The binder, a nanobody, covered a largely helical surface on a polymerase beta nucleotidyltransferase domain-containing protein from Lactococcus. A hydrophobic patch there lay beside a run of polar and charged side chains, with loops at either end. All structures and outcomes here were computed rather than measured, so each effect on binding is a prediction.

Target sequence: MTVLTVGEIKEKIKPIIEKYGLKEVYLFGSYARGEADENSDVDLAFDYESSMIRGILGQIKLKTELESVLSLPVDLLTLDRVYENGRLENRLVKSFERDRVELVAR

Starting nanobody: QVQLQESGGGLVQPGGSLRLSCAASGRTPSTDLMSWFRQAPGKEREFVAVATSILNRTFYADSVQGRFTVSRDDAKNTVYLQMNSLKPEDTAVYYCAINLLESYDNEPAYWGQGTQVTVSS

In silico complex, binder last:
């Protein structure tokens, strides 16, 4: 498996962002910190509320399409899930906000 | 068009196992999501499991995680649901469904007619 740059990730997922009209997509985790290796998942979060994605199958479909264009495993969360996952440990939310890279152009 | 036919339902005791099959005929794209849903009497249809063609990933509803296993046999255009450690709460009509990856729709494009699973003493 190849390690992609942030620029390559942005380019590859752009058609998926446009297809679904995604308003907010963020890269986080090791890829966002520039620490990814060949075993790293691409960690992405998106704003479910503003998107056309509905239901768990919609999210899995989006994840599958992202994995297809990146040829890498994707860990896809909604923004609500990111903040919910951090409610007991504020560190997770703080690291997400510190590290995240916006992937949606304009 | 794609047609889906479920089979393998039946009556089983709590703690028992069943294996459901769903055969797809017609178009069978290898990139599609093949999923299982269920609907208990008086409840809305709910997601159970999905198998993706890409990276051979599987995903499960929390209520079945660790007990159910979804798998695909692309040579037979068939998706399976192995249901272990069955509980009375698993009683429902089980539906097979397909999402098309090229579609803009987030909902399944094709549904089967369903197979009844009853878990009871």
């Amino acid at each position: 498996m190849t390690v992609l740059t942030v620029g390559e990730i942005k380019e590859k997922i752009k058609p998926i962002i446009e297809k679904y009209g995604l308003k907010e997509v963020y890269l986080f985790g090791s890829y966002a910190r520039g620490e990814a290796d060949e075993n790293s998942d691409v960690d992405l979060a998106f704003d479910y509320e503003s998107s056309m994605i509905r239901g768990i199958l919609g999210q899995i479909k989006l994840k599958t399409e992202l994995e297809s264009v990146l040829s890498l495993p994707v860990d896809l969360l909604t923004l609500d899930r990111v903040y919910e996952n951090g409610r007991l440990e504020n560190r997770l939310v703080k690291s997400f906000e510190r590290d995240r890279v916006e992937l949606v152009a304009r | 068009q794609v047609q889906l036919q479920e089979s393998g339902g039946g009556l089983v005791q709590p703690g028992g196992s069943l294996r459901l099959s769903c055969a797809a005929s017609g178009r069978t794209p290898s990139t599609d999501l093949m999923s299982w849903f269920r609907q208990a009497p008086g409840k809305e249809r709910e997601f159970v499991a999905v198998a993706t063609s890409i990276l051979n990933r599987t995903f499960y509803a929390d209520s079945v995680q660790g007990r159910f296993t979804v798998s695909r046999d692309d040579a037979k255009n068939t998706v399976y649901l192995q249901m272990n450690s069955l509980k009375p709460e698993d009683t429902a009509v089980y539906y097979c469904a397909i999402n098309l990856l090229e579609s803009y729709d987030n909902e399944p494009a094709y549904w089967g007619q369903g197979t009844q699973v009853t878990v009871s003493s």

Residues are numbered sequentially along each chain, not by an antibody scheme. At the start, binder framework residues F37 and F47, with V50 and F59 of CDR2, covered the target's hydrophobic I56, L57 and I60. Binder L33 of CDR1 rested on the same helix, and CDR3 made backbone hydrogen bonds to target K19 and K61. Each step altered the working design, the best one so far, and was judged against it.

## Step 1: position 55

The predicted effect of L to I at position 55 was a reduction in binding. This CDR2 leucine had rested against target E67, whereas the isoleucine variant could not be placed reliably on the target. Branching next to the backbone may have suited the loop poorly, and leucine stayed.

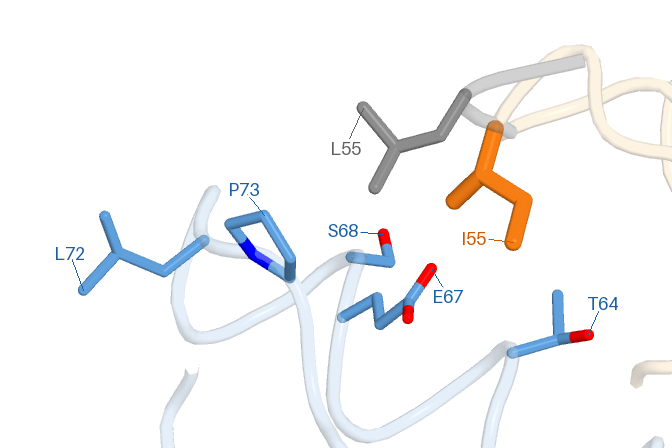
L to I at position 55 near target E67, S68 and P73, with the old side chain gray, the new one orange and target residues blue. These views use one predicted model apiece and draw its polar contacts as dashes; the text goes by what most predictions agree on, which may be fewer bonds.

## Step 2: position 106

With N to Q at position 106, predicted binding was far better. The CDR3 asparagine had touched target I53 and G58 and hydrogen-bonded to the backbone of target M52. Glutamine kept these contacts and added a hydrogen bond to the backbone of target R54, probably because its extra methylene let the amide reach farther.

Elsewhere, binder D32 gained a salt bridge with target K61 while nearing the like-charged E65, and binder L101 lost contact with target K19 and T64. Q106 entered the working design.

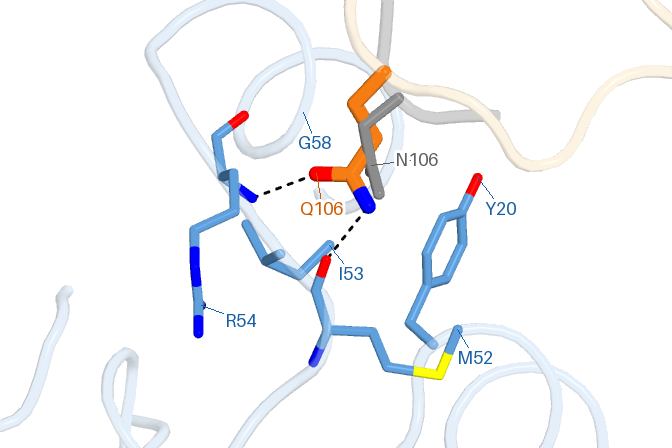
N to Q at position 106, with target M52, I53, R54 and G58.

## Step 3: position 33

Substituting L to W at position 33 was strongly detrimental to modeled binding. In the working design, leucine lay against target L57 and K61. Tryptophan met target I60 and K61 instead, while binder V50 lost target I60 and the binder's D32 salt bridge disappeared. The large ring may have crowded its neighbors, and it was not kept.

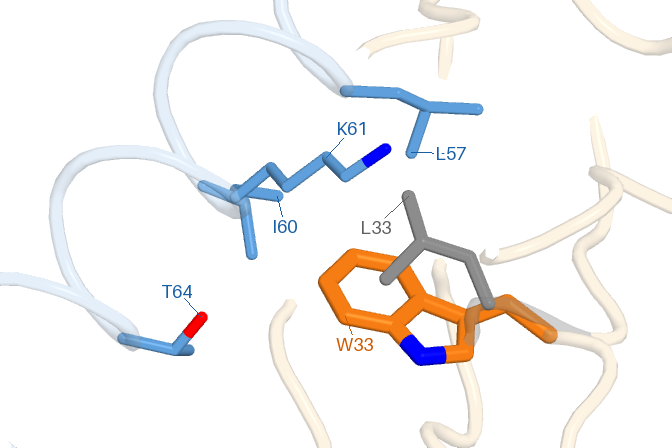
L to W at position 33, with target L57, I60, K61 and T64.

## Step 4: position 55

This step made L to F at position 55, and predicted affinity improved. Leucine had by now reached target E67 and S68. Phenylalanine kept the E67 contact and spread onto target loop residues M1, S71, L72 and P73, suggesting that a broad, flat ring covered this edge of the site more fully.

The binder's D32 salt bridge was lost, but its L101 regained a backbone hydrogen bond to target K19. F55 was carried forward alongside Q106.

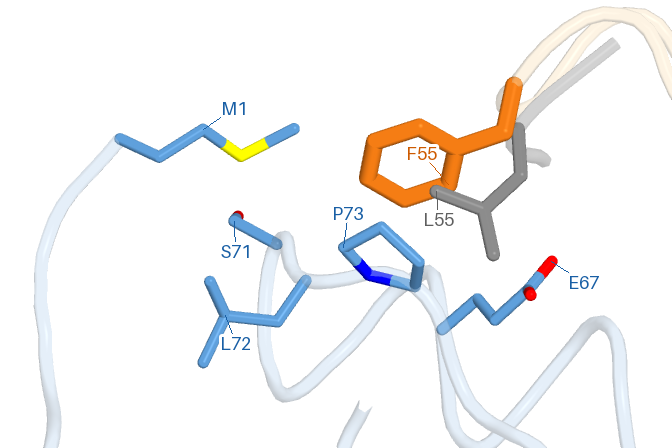
L to F at position 55 near target M1, E67, S71, L72 and P73, with the old binder laid onto the new pose.

## Step 5: position 105

Judged against the working design, the computed effect of D to E at position 105 was about neutral. Both acidic side chains only grazed target K61, so the added length apparently found little to engage. Binder R57 gained some packing against target E67, without evident benefit. Aspartate remained.

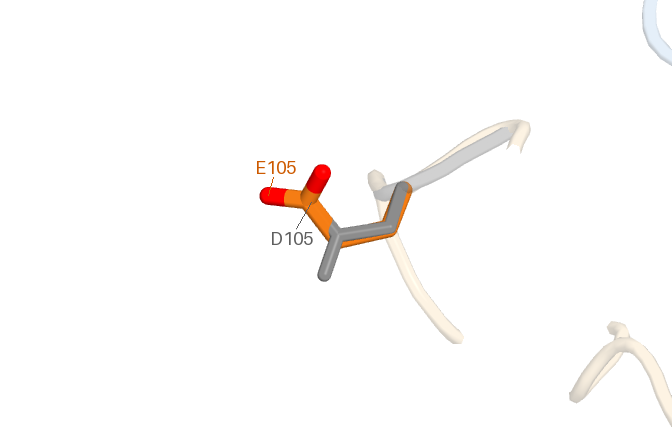
D to E at position 105, with no target residue close enough to be drawn.

## Step 6: positions 52, 59 and 101

Under T to D at position 52, F to G at position 59 and L to Y at position 101, predicted binding was far worse. Binder T52 had skimmed target T64, binder F59 had covered target I60 and K63, and binder L101 had leaned on target T64 and E65.

The variant gave no dependable pose and was dropped. A new charge, a missing ring or added bulk could each have hurt, but their effects could not be separated.

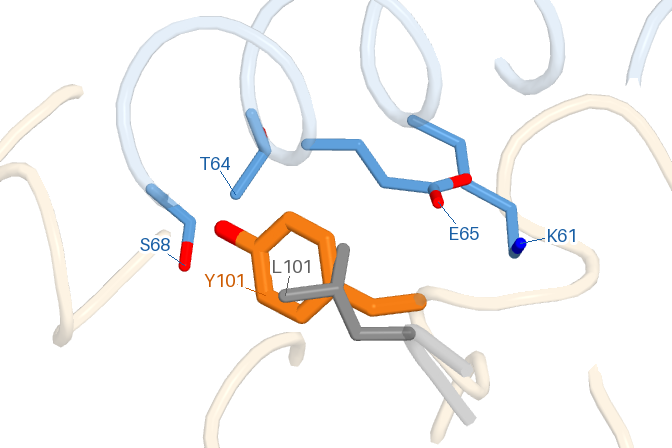
L to Y at position 101 near target K61, T64, E65 and S68, with the variant laid onto the earlier design's pose.

## Step 7: position 33

The effect of L to M at position 33 on predicted binding was very detrimental. Leucine had contacted target K61 and T64, while methionine held only K61. Binder L101 also lost target T64 and its backbone hydrogen bonds to target K19 and K61. In these surroundings, the more flexible side chain may have supported CDR3 less well. Leucine was retained.

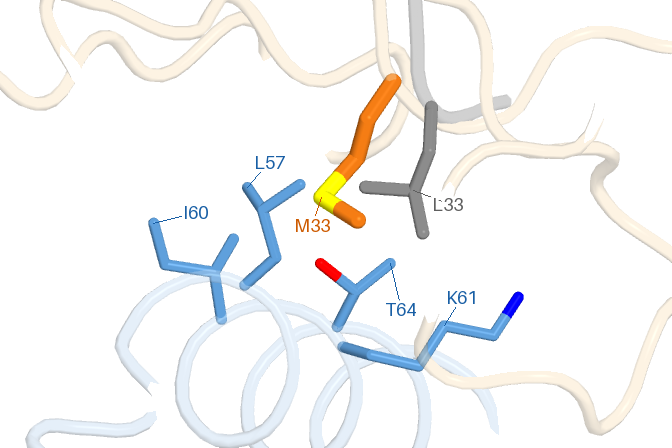
L to M at position 33, with target L57, I60, K61 and T64.

## Step 8: positions 55, 101 and 103

This step combined F to T at position 55, L to Q at position 101 and S to D at position 103, and expected affinity fell sharply. Threonine gave up the ring's loop contacts and merely brushed target T64. Glutamine found no lasting partner, and the backbone hydrogen bonds from binder positions 101 and 103 to target K19 and K61 vanished. Both CDR2 and CDR3 lost contacts, so no single substitution could be blamed, and none was kept.

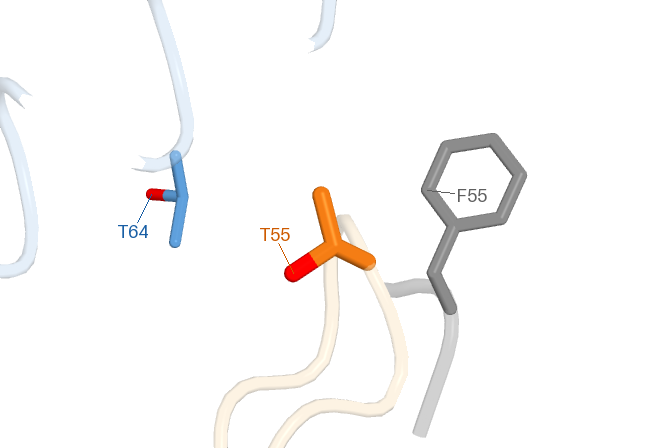
F to T at position 55 near target T64, with the old binder laid onto the new pose.

## Step 9: position 55

Relative to the working design, F to G at position 55 brought a reduction in predicted binding. Glycine has no side chain, and nothing replaced the ring's contacts with target M1, E67, S71, L72 and P73. The other contacts held, which suggested that the ring's own packing mattered. Phenylalanine stayed.

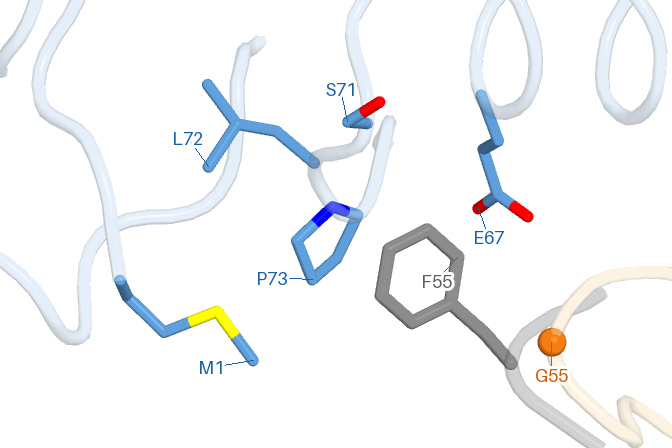
F to G at position 55, with target M1, E67, S71, L72 and P73.

## Step 10: positions 55, 59 and 103

With F to I at position 55, F to L at position 59 and S to T at position 103, modeled binding was much worse. The two rings had covered the target's loop around P73 and its helix at I60 and K63, while the serine's backbone had bonded to target K19 and K61.

No trustworthy pose emerged to explain the loss. Smaller aliphatic side chains may have been poor stand-ins for the rings, and the set was discarded.

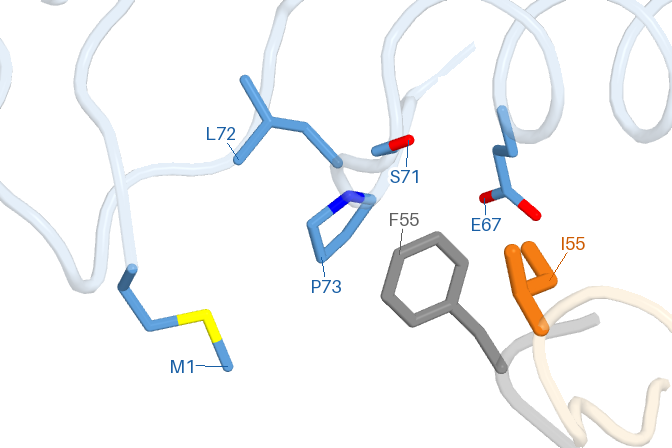
F to I at position 55, with target M1, E67, S71, L72 and P73.

## Step 11: positions 54, 57 and 103

The joint effect of I to R at position 54, R to K at position 57 and S to Y at position 103 was highly detrimental to predicted binding. Binder I54 had sat against target T64, E67 and S68, and binder R57 had formed a salt bridge with target E67, close to the positive K63.

The variant's placement was too uncertain to read contacts from. Extra positive charge in CDR2 or a bulky ring beside the target's lysines might have interfered. The working design was unchanged.

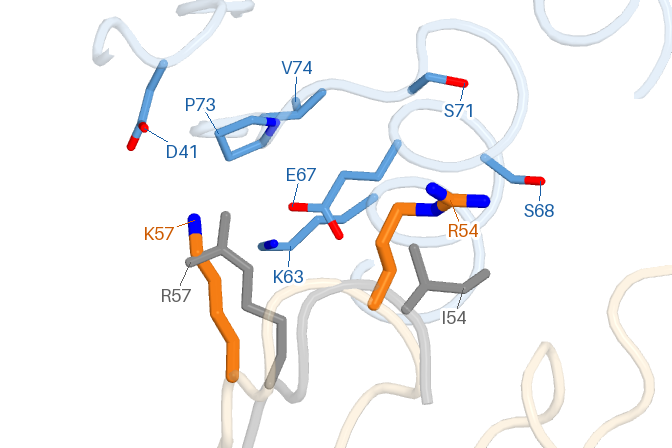
R to K at position 57 and I to R at position 54, with target residues including K63, E67 and S68.

## Step 12: positions 54, 99 and 106

Next came I to L at position 54, N to M at position 99 and Q to Y at position 106, and predicted affinity worsened. Leucine lost target T64, although methionine settled against target L57 and K61, where asparagine had hardly reached L57.

Tyrosine preserved glutamine's contacts with target Y20, M52, I53 and G58, but lacked the hydrogen bond to the backbone of target R54. The losses may have outweighed the new packing, and the substitutions were not adopted.

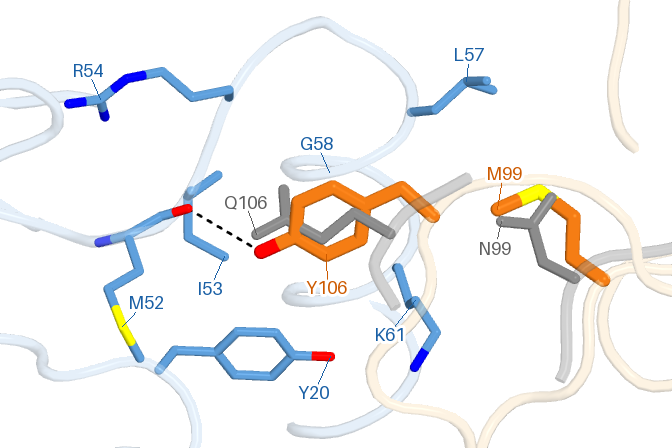
Q to Y at position 106 and N to M at position 99, with target residues including M52, R54, L57 and K61.

## Step 13: positions 55, 103 and 104

Under F to L at position 55, S to T at position 103 and Y to R at position 104, computed binding was far worse. Leucine retained only target E67 and P73 from the ring's footprint. Threonine kept serine's backbone hydrogen bonds, and arginine stayed against target K19, adding a bond to its backbone and contact with target Y20.

Other CDR3 contacts were both gained and lost. The smaller footprint at position 55 probably contributed, but the contacts did not explain so large a drop. The variant was set aside.

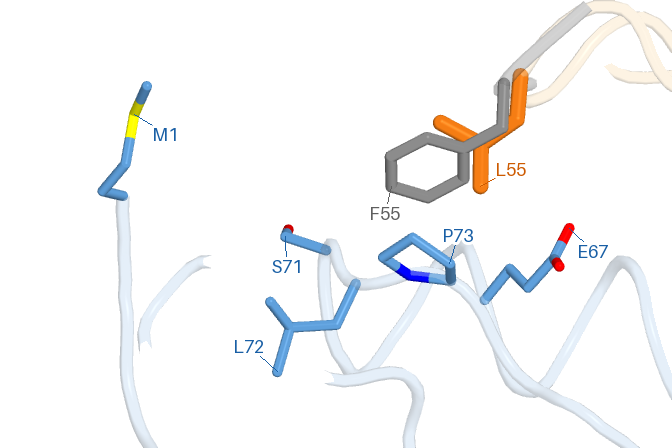
F to L at position 55, with target M1, E67, S71, L72 and P73.

## Step 14: position 52

Substituting T to S at position 52 was severely detrimental to predicted binding. Threonine had made only glancing contact with target T64, yet removing its methyl group left no reliable pose. That contact did not account for the result, though the methyl may have helped shape CDR2. Threonine remained.

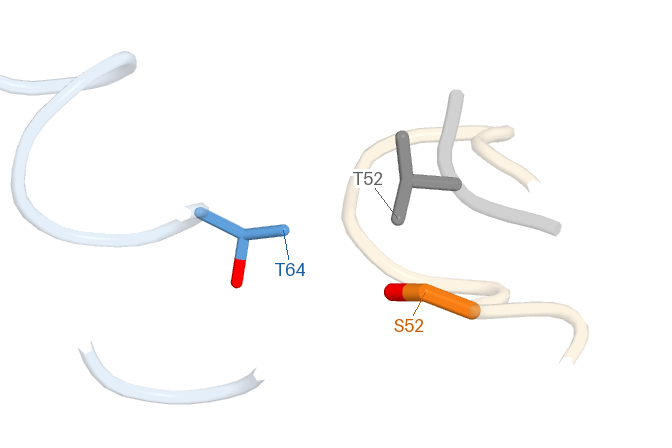
T to S at position 52, with target T64.

## Step 15: positions 33, 99 and 105

The predicted effect of L to M at position 33, N to I at position 99 and D to E at position 105 was an improvement in binding. Methionine kept leucine's contacts with target K61 and T64 and added I60. Isoleucine pressed against target K61, which glutamate still only grazed. Binder T52 closed onto target T64 and binder L100 gained a backbone hydrogen bond to target K61, while binder P108 left target L57.

Alone, M33 had fared far worse and E105 had been neutral. I99 may therefore have changed how methionine fitted, but it was never tried alone, so the credit belonged to the combination. All three were carried forward.

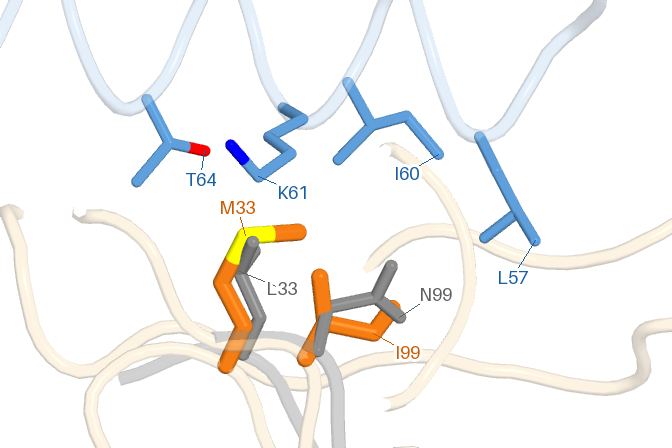
L to M at position 33 and N to I at position 99, with target L57, I60, K61 and T64.

## Step 16: positions 55, 57 and 101

This step made F to L at position 55, R to S at position 57 and L to I at position 101, and expected affinity declined. Leucine at 55 no longer reached target M1 or S71, and serine lost the salt bridge with target E67. Isoleucine stayed against target T64 and E65 but lacked the backbone hydrogen bond to target K19. Any of these losses could have contributed, and the working design stood.

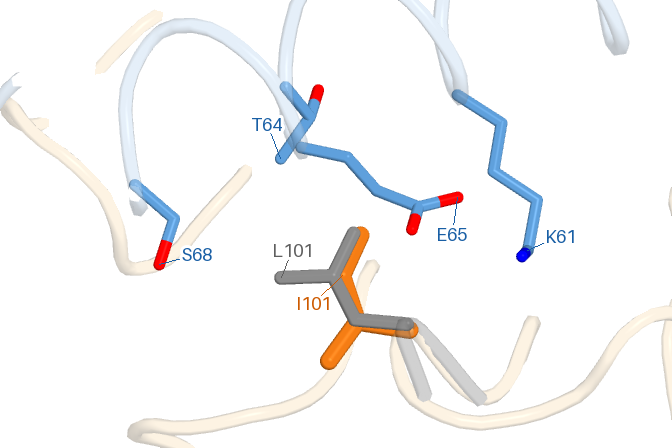
L to I at position 101, with target K61, T64, E65 and S68.

## The resulting design

The best design carried L to M at position 33, L to F at position 55, N to I at position 99, D to E at position 105 and N to Q at position 106. It was predicted to bind far better than the starting nanobody, and its interface was modeled with confidence.

Final nanobody: QVQLQESGGGLVQPGGSLRLSCAASGRTPSTDMMSWFRQAPGKEREFVAVATSIFNRTFYADSVQGRFTVSRDDAKNTVYLQMNSLKPEDTAVYYCAIILLESYEQEPAYWGQGTQVTVSS

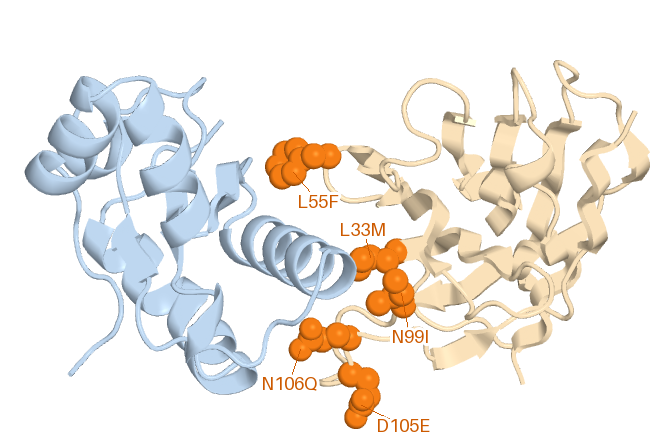
The whole final complex, with the target pale blue, the binder pale orange and side chains that differ from the start as orange spheres.

## What the target wanted

The predictions favored an aromatic ring at binder position 55, spread over the target loop around P73, and glutamine at binder position 106, reaching the backbone of target M52 and R54. Single substitutions supported both. Around target K61, they favored the hydrophobic binder residues M33 and I99, but only as tested together with E105.

The favored interface also kept binder F37, F47, V50 and F59 as a nonpolar cover for target I56, L57 and I60. Binder T52, I54 and L101 lay around target T64, binder R57 supplied a positive partner for target E67, and the CDR3 backbone held target K19 and K61. Apart from T52, none of these other positions was varied alone, so their individual needs were less certain.

The predictions argued against tryptophan or an unaccompanied methionine at binder position 33, serine at 52, and isoleucine or glycine at 55. Every combination that replaced binder I54, R57, F59, L101 or S103 also lost ground. Even conservative substitutions were sometimes costly, and a residue's predicted value depended on the substitutions that came with it.